Side-chain substitutions in a minibinder for dTDP-4-dehydrorhamnose 3,5-epimerase

The target was dTDP-4-dehydrorhamnose 3,5-epimerase, modelled with this sequence: MHTEALALPGCQLVHLDRFEDARGCFVKTYQRAAFEAAGMEPLEGESFYTVSRQGVLRGMHFQIPPAQHAKLVHCQAGRVLDVFIDLRRGSPHYGQHQAIELSGDTGLALYLPAGIAHGFLTLSEQACMSYQVSSPHSPAHDAGIRWDSFGFDWPIAQPVLSERDQRHPALADFDSPFA

The starting design was a minibinder of 72 residues: MSYRAEVKRESESRGRRRLEVAIYKGDAEKPKSIVILINGGPKDDEALRFYFSSPRLRRLVREAIEEYYRSQ

The site lay along an exposed target strand running from Gln96 to Glu101. The binder's third strand paired with it through backbone hydrogen bonds to His97 and Ala99, while binder Ile36, Ile38 and Tyr51 gathered around target Ile100. The binder's first two strands reached target Glu4, Leu13, His15 and Thr106, and its helical region faced target Arg79, Leu81, Leu123 and the loop around Asp153. None of these binders was made or assayed; all structures and binding effects were predicted. Each variant was built from, and compared with, the best design up to that point, called the current lead.

Step 1 introduced K32I, I36H and I38E into the third strand, and predicted binding was greatly reduced. In the starting design, binder Lys32 had made a backbone hydrogen bond to target His97, and both isoleucines had rested against target Ile100. The variant could not be placed reliably on the target. Polar groups probably suited the hydrophobic surroundings of Ile100 poorly, although the three substitutions were not separated. The starting design remained the current lead.

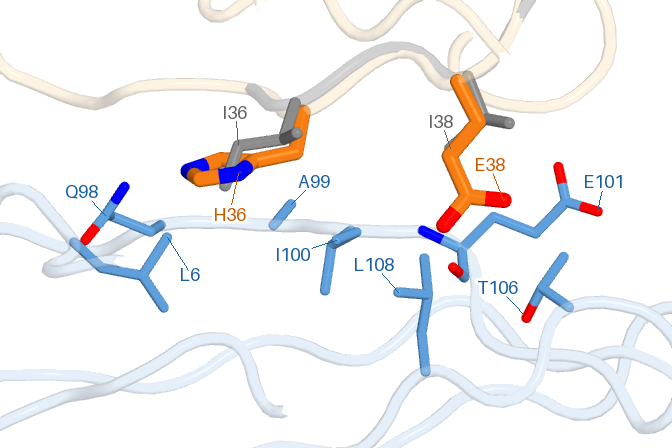
I36H and I38E, laid onto the earlier design's pose near target Ala99, Ile100 and Leu108, with old side chains gray, new ones orange and target residues blue. Here and below, any dashes link polar atoms that lie close in one sampled model; a bond that most other predictions lack is treated as absent in the text.

Step 2 combined R9K and F50Q, and predicted affinity rose. In the binder's first strand, Arg9 had hydrogen-bonded to the backbone of target Ala5, whereas Lys9 formed a salt bridge with target Glu4. In the first helix, binder Phe50 had lain against target Arg79 and Leu123, and Gln50 instead hydrogen-bonded to Arg79. Either new polar contact could have contributed. Both substitutions were carried forward.

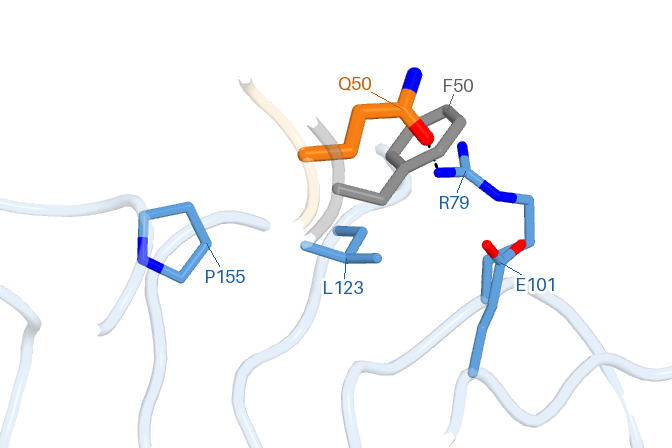
F50Q beside target Arg79, Glu101 and Leu123.

With I34F and F52L in step 3, the modelled interaction became much weaker, and neither was kept. Binder Ile34, in the third strand, had contacted target Gln98 and paired with the backbone of Ala99. Phe34 lost both interactions and leaned against target His97 and Phe152, suggesting that the bulky ring disturbed the strand pairing. Binder loop position 52 only grazed the target with either side chain.

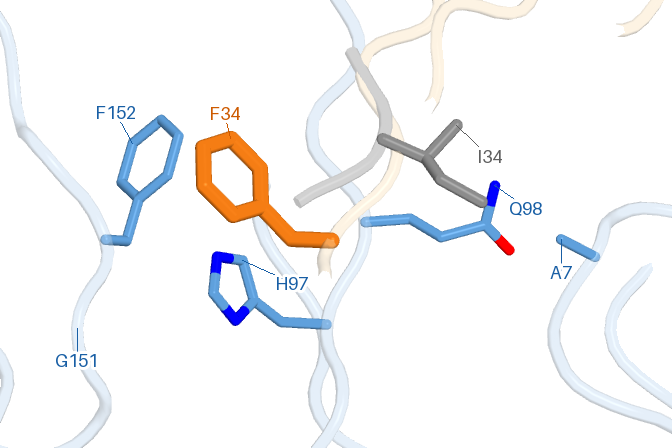
I34F among target His97, Gln98 and Phe152.

Step 4 made the single substitution I34N, and the predicted effect was positive. Binder Asn34 preserved the isoleucine's contact with target Gln98 and its backbone pairing with Ala99, and added a hydrogen bond to Gln98. An amide can both donate and accept hydrogen bonds, so asparagine plausibly matched the neighbouring glutamine better than a hydrocarbon did. This variant became the current lead.

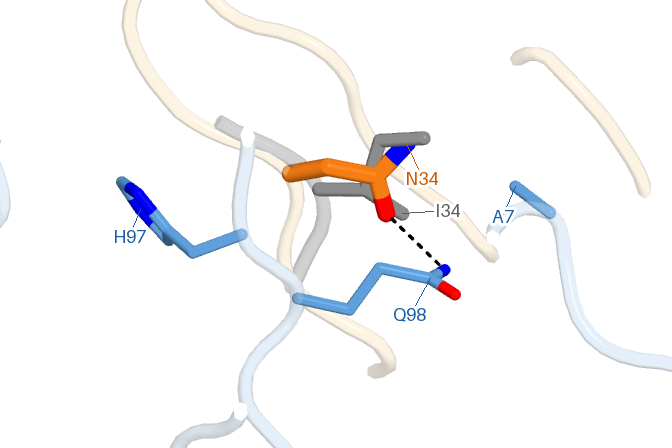
I34N beside target His97 and Gln98.

In step 5, K8I and N34I together reduced predicted binding. Position 8, in the binder's first strand, had no lasting contact with the target before or after. Binder Ile34 gained a backbone hydrogen bond with target His97 but gave up the bond to Gln98, the likelier source of the decline. The current lead kept Asn34.

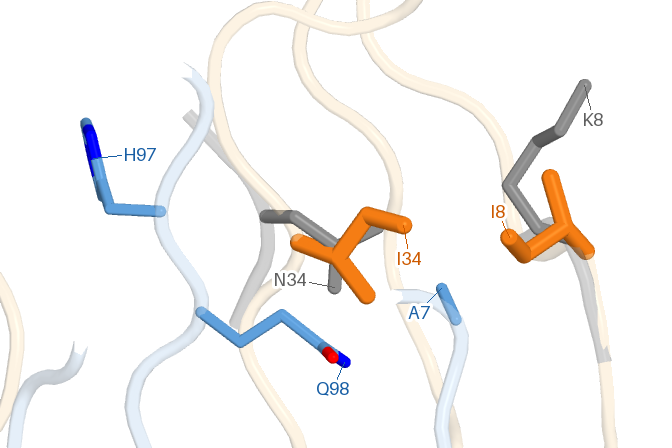
N34I, from the variant also carrying K8I, near target His97 and Gln98.

Step 6 placed two tyrosines in the third strand, S33Y and I36Y, and predicted affinity fell sharply. Binder Ser33 had hydrogen-bonded to target His97; Tyr33 instead lay against His97 and Phe152. Binder Tyr36 retained the isoleucine's contacts with target Ala99 and Ile100 and also reached Leu6. Between the two rings, binder Asn34 lost its hydrogen bond to target Gln98. The added surface apparently did not repay the lost polar contacts, and the variant was set aside.

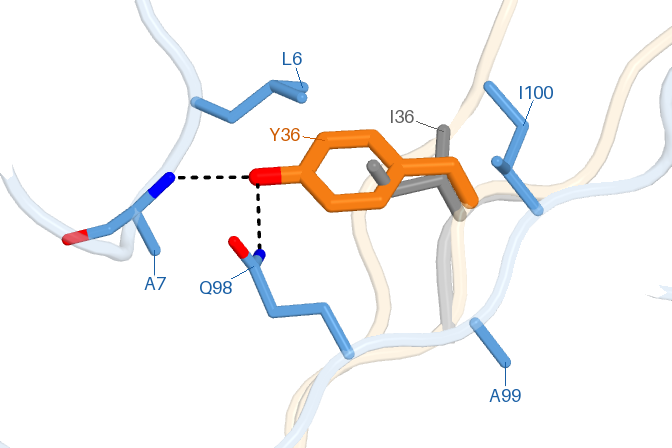
I36Y near target Leu6, Ala99 and Ile100.

After S13L, E20D and Q50S in step 7, predicted binding was essentially unchanged. Binder position 13 exchanged a hydrogen bond to target His15 for hydrophobic contact with target Leu108. Shortening binder Glu20 removed a marginal approach to target Ala7 and Gln98, and binder Ser50 hydrogen-bonded to target Arg79 as the glutamine had. These changes may have been small or may have offset one another. None was retained.

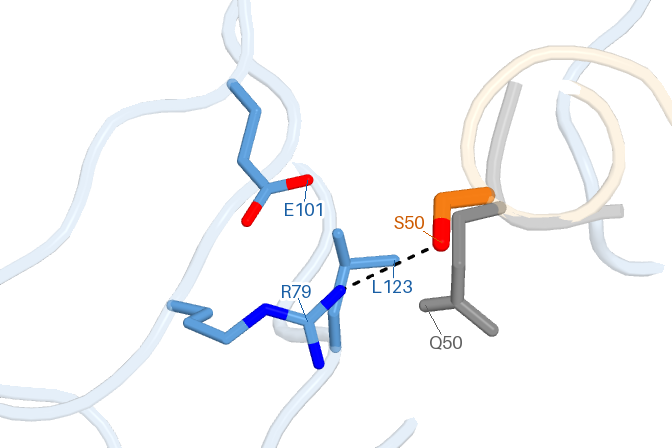
Q50S beside target Arg79, Glu101 and Leu123.

Step 8 brought together R16M, G40P and Q50I, and predicted binding was stronger. In the current lead, Arg16 of the second strand had lacked a stable partner, whereas Met16 settled against target Thr106 and Leu108, a surface suited to a flexible nonpolar chain. Binder Ile50 gave up the hydrogen bond to target Arg79 and rested against Glu101 and Leu123. Binder loop position 40 made no persistent contact as glycine or proline. Better nonpolar packing was a reasonable explanation, though the credit belonged to the set. All three entered the current lead.

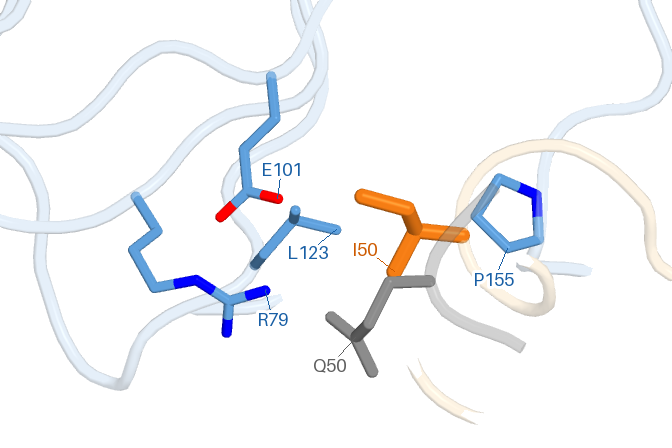
Q50I with target Arg79, Glu101 and Leu123.

The predicted effect of M16R and L60A, in step 9, was negative. Binder Arg16 still touched target Thr106 but no longer covered Leu108, and binder Ile50 lost contact with target Leu123. Position 60, in the binder's second helix, had no regular target partner, although shortening it might have loosened the binder's own fold. Both substitutions were dropped.

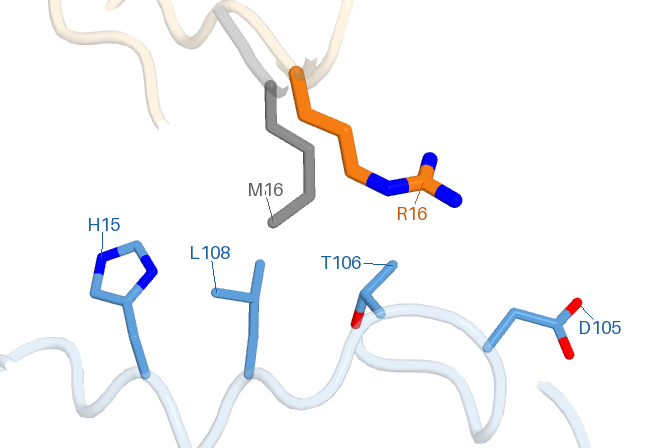
M16R near target Thr106 and Leu108.

Step 10 tried I36K and R49Y, and the modelled interaction weakened. Binder Lys36 kept the contacts with target Ala99 and Ile100, reached target Leu6 and Leu13, and formed a salt bridge with Glu4. However, binder Lys9 lost its bonds to target Glu4 and Ala5, and binder Arg18 left target Leu13, so the new lysine seemed to compete with existing partners. Binder helix position 49 only brushed target Pro155 in either form. The current lead stood.

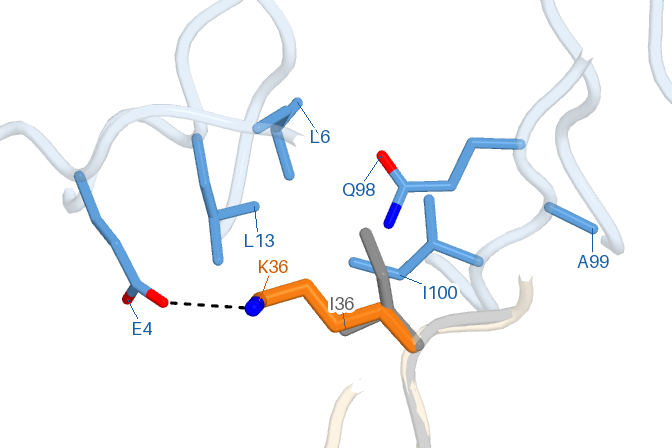
I36K among target Glu4, Leu6, Leu13 and Ile100.

Step 11 examined N34I alone, and predicted affinity fell. Binder Ile34 again paired with the backbones of target His97 and Ala99, but its side chain could not hydrogen-bond to Gln98. This mirrored step 4 in a different background and supported the value of the amide. Asn34 stayed in the current lead.

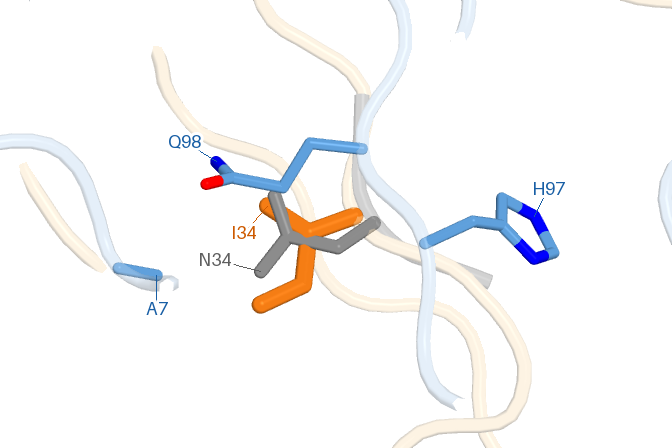
N34I beside target Ala7, His97 and Gln98.

In step 12, L57Q left predicted binding about the same and was not adopted. Leu57, in the binder's second helix, had no persistent target contact in the current lead, and Gln57 only skimmed target Asp153. That aspartate lost its hydrogen bonds to binder Ser53 and gained a salt bridge with binder Lys32, so one polar interaction may have compensated for the other.

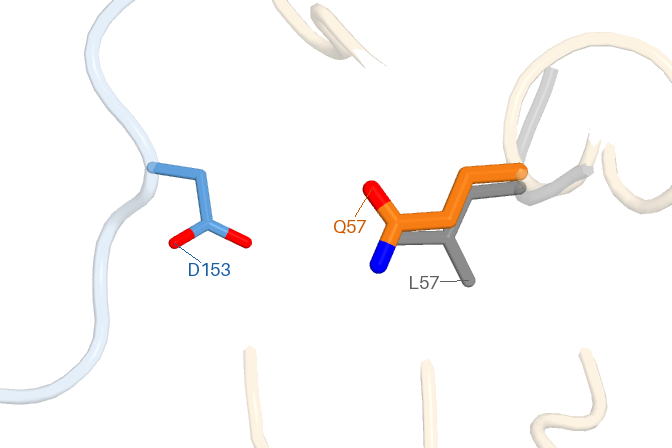
L57Q near target Asp153.

Step 13 combined K8I, M16R and L60A, and predicted binding was weaker. Binder positions 8 and 60 again had no stable contact with the target, while Arg16 lacked the methionine's contact with target Leu108. Binder Arg14 also lost a salt bridge with target Asp17. The result agreed with step 9 without isolating position 16, and the variant was discarded.

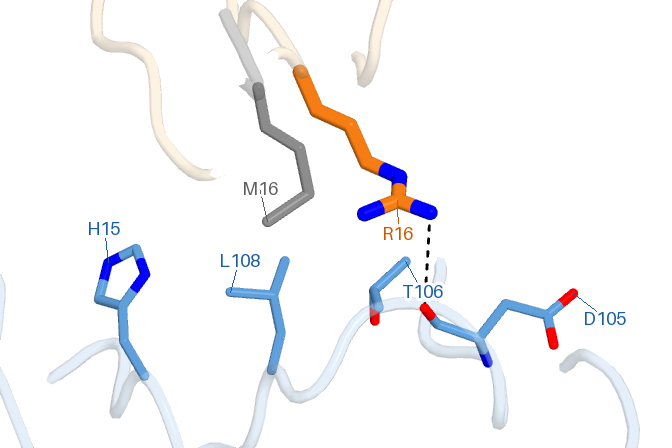
M16R beside target His15, Thr106 and Leu108.

When M16R, N34I and L57Q were made in step 14, predicted affinity dropped. Binder Arg16 hydrogen-bonded to the backbone of target Thr106 but left Leu108, and binder Ile34 lacked the hydrogen bond to target Gln98. Binder Gln57 again made only glancing contact with target Asp153. Since N34I alone had been unfavorable and L57Q roughly neutral, position 34 could have accounted for the result. The current lead was retained.

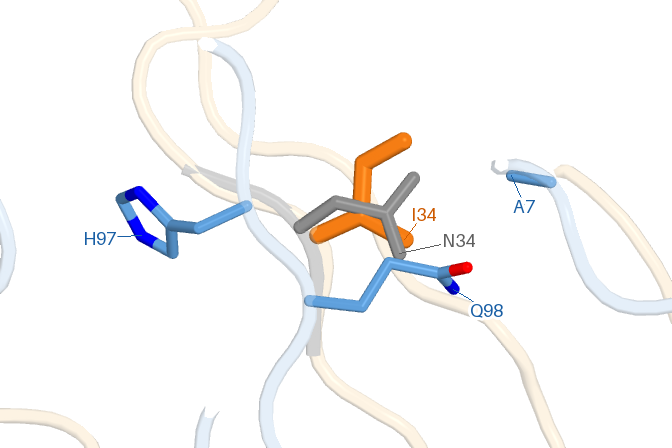
N34I near target His97 and Gln98.

Step 15 altered adjacent third-strand residues with N34P and V35M, and the predicted effect was strongly negative. Binder Pro34 touched target His97 and Gln98 but lost the hydrogen bonds to Gln98 and the backbone of Ala99. Proline has no backbone amide hydrogen and fits poorly within a strand, which probably explained much of the loss. Binder Met35 lay against target Ala99 and Phe152, where valine had scarcely reached Ala99. Neither substitution was kept.

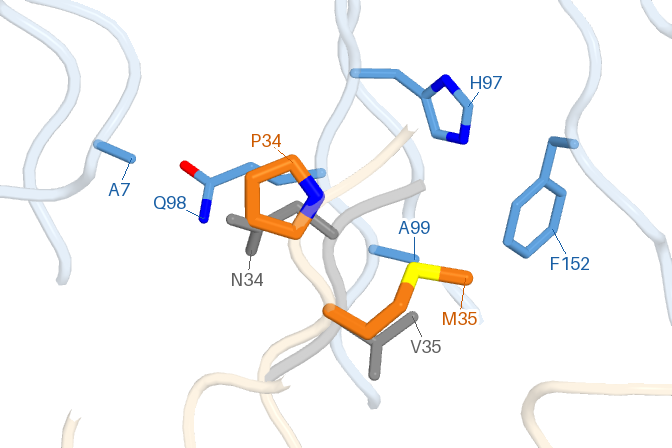
N34P and V35M with target His97, Gln98, Ala99 and Phe152.

Step 16 grouped M16R, N34I and L60A, and predicted binding was reduced. Binder position 16 lost its contact with target Leu108, position 34 lost its hydrogen bond to target Gln98, and position 60 remained without a target partner. Placing a charge by a nonpolar patch and a hydrocarbon by an amide appeared to mismatch both surfaces. The current lead did not change.

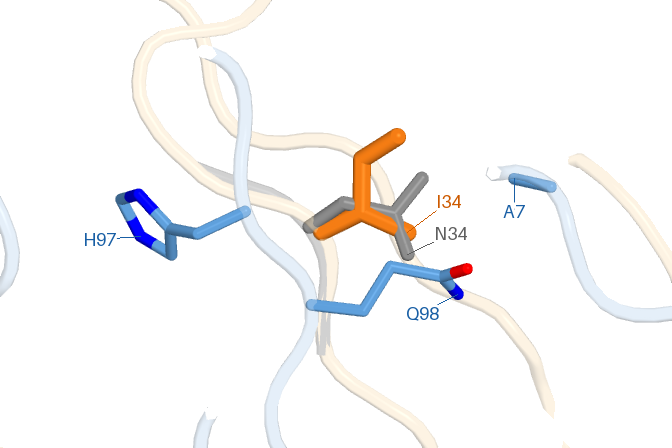
N34I with target Ala7, His97 and Gln98.

With R18Y, K32S and V35L in step 17, the modelled interaction became weaker. Binder Arg18, in the second strand, had formed a salt bridge with target Glu4 while lying against target Leu13. Tyr18 reached both residues but offered only a neutral hydrogen bond to the glutamate. Binder Ser32 lost the lysine's hydrogen bond to the backbone of target Gly151, and binder Leu35 remained peripheral. Removing either long, positively charged side chain could have mattered, and the set was rejected.

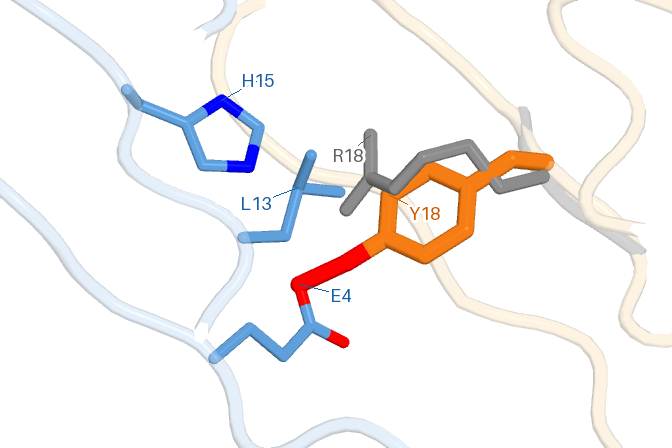
R18Y near target Glu4, Leu13 and His15.

Step 18 tested S33Y by itself, and predicted affinity fell. As in step 6, the ring lay against target His97 and Phe152 in place of the serine's hydrogen bond to His97. Nearby, binder Pro31 lost contact with target Gln96, and binder Lys32 lost its bond to target Gly151, suggesting that the larger residue displaced its neighbours. The binder kept Ser33.

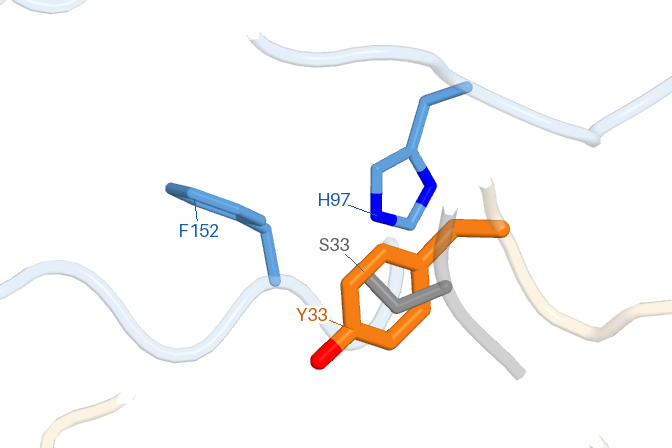
S33Y beside target His97 and Phe152.

The best design of the series was the variant from step 8, whose predicted binding was much stronger than that of the starting design and whose interface was modelled with confidence. It differed from the start by R9K, R16M, I34N, G40P and F50I: MSYRAEVKKESESRGMRRLEVAIYKGDAEKPKSNVILINPGPKDDEALRIYFSSPRLRRLVREAIEEYYRSQ

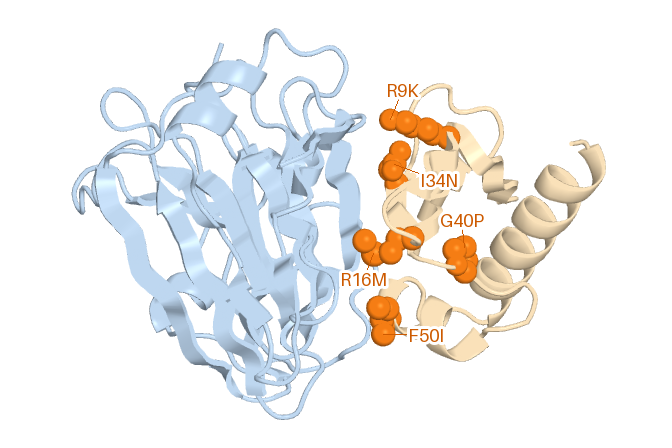
The whole final complex, with the target pale blue, the binder pale orange and the side chains that differ from the start as orange spheres.

Overall, the predictions favored a binder whose third strand paired with target Ala99 through the backbones of positions 34 and 36. Single substitutions gave the clearest evidence for small polar side chains in this strand: binder Ser33 for target His97, and binder Asn34 for target Gln98. Further along, the favored design surrounded target Ile100 with the hydrophobic binder residues Ile36, Ile38 and Tyr51.

On the flanks, where the evidence came from combined substitutions, the predictions favored positive charges at binder positions 9 and 18 for target Glu4, and methionine at position 16 for target Thr106 and Leu108. Binder position 50 appeared tolerant, with isoleucine against target Glu101 and Leu123 in the best design. They disfavored aromatic rings at binder positions 33 and 34, proline at 34, and variants with charged or bulkier polar residues at 36 or 38. Additional contacts generally brought no predicted benefit when they came at the expense of the strand's hydrogen bonds or the existing salt bridges to target Glu4.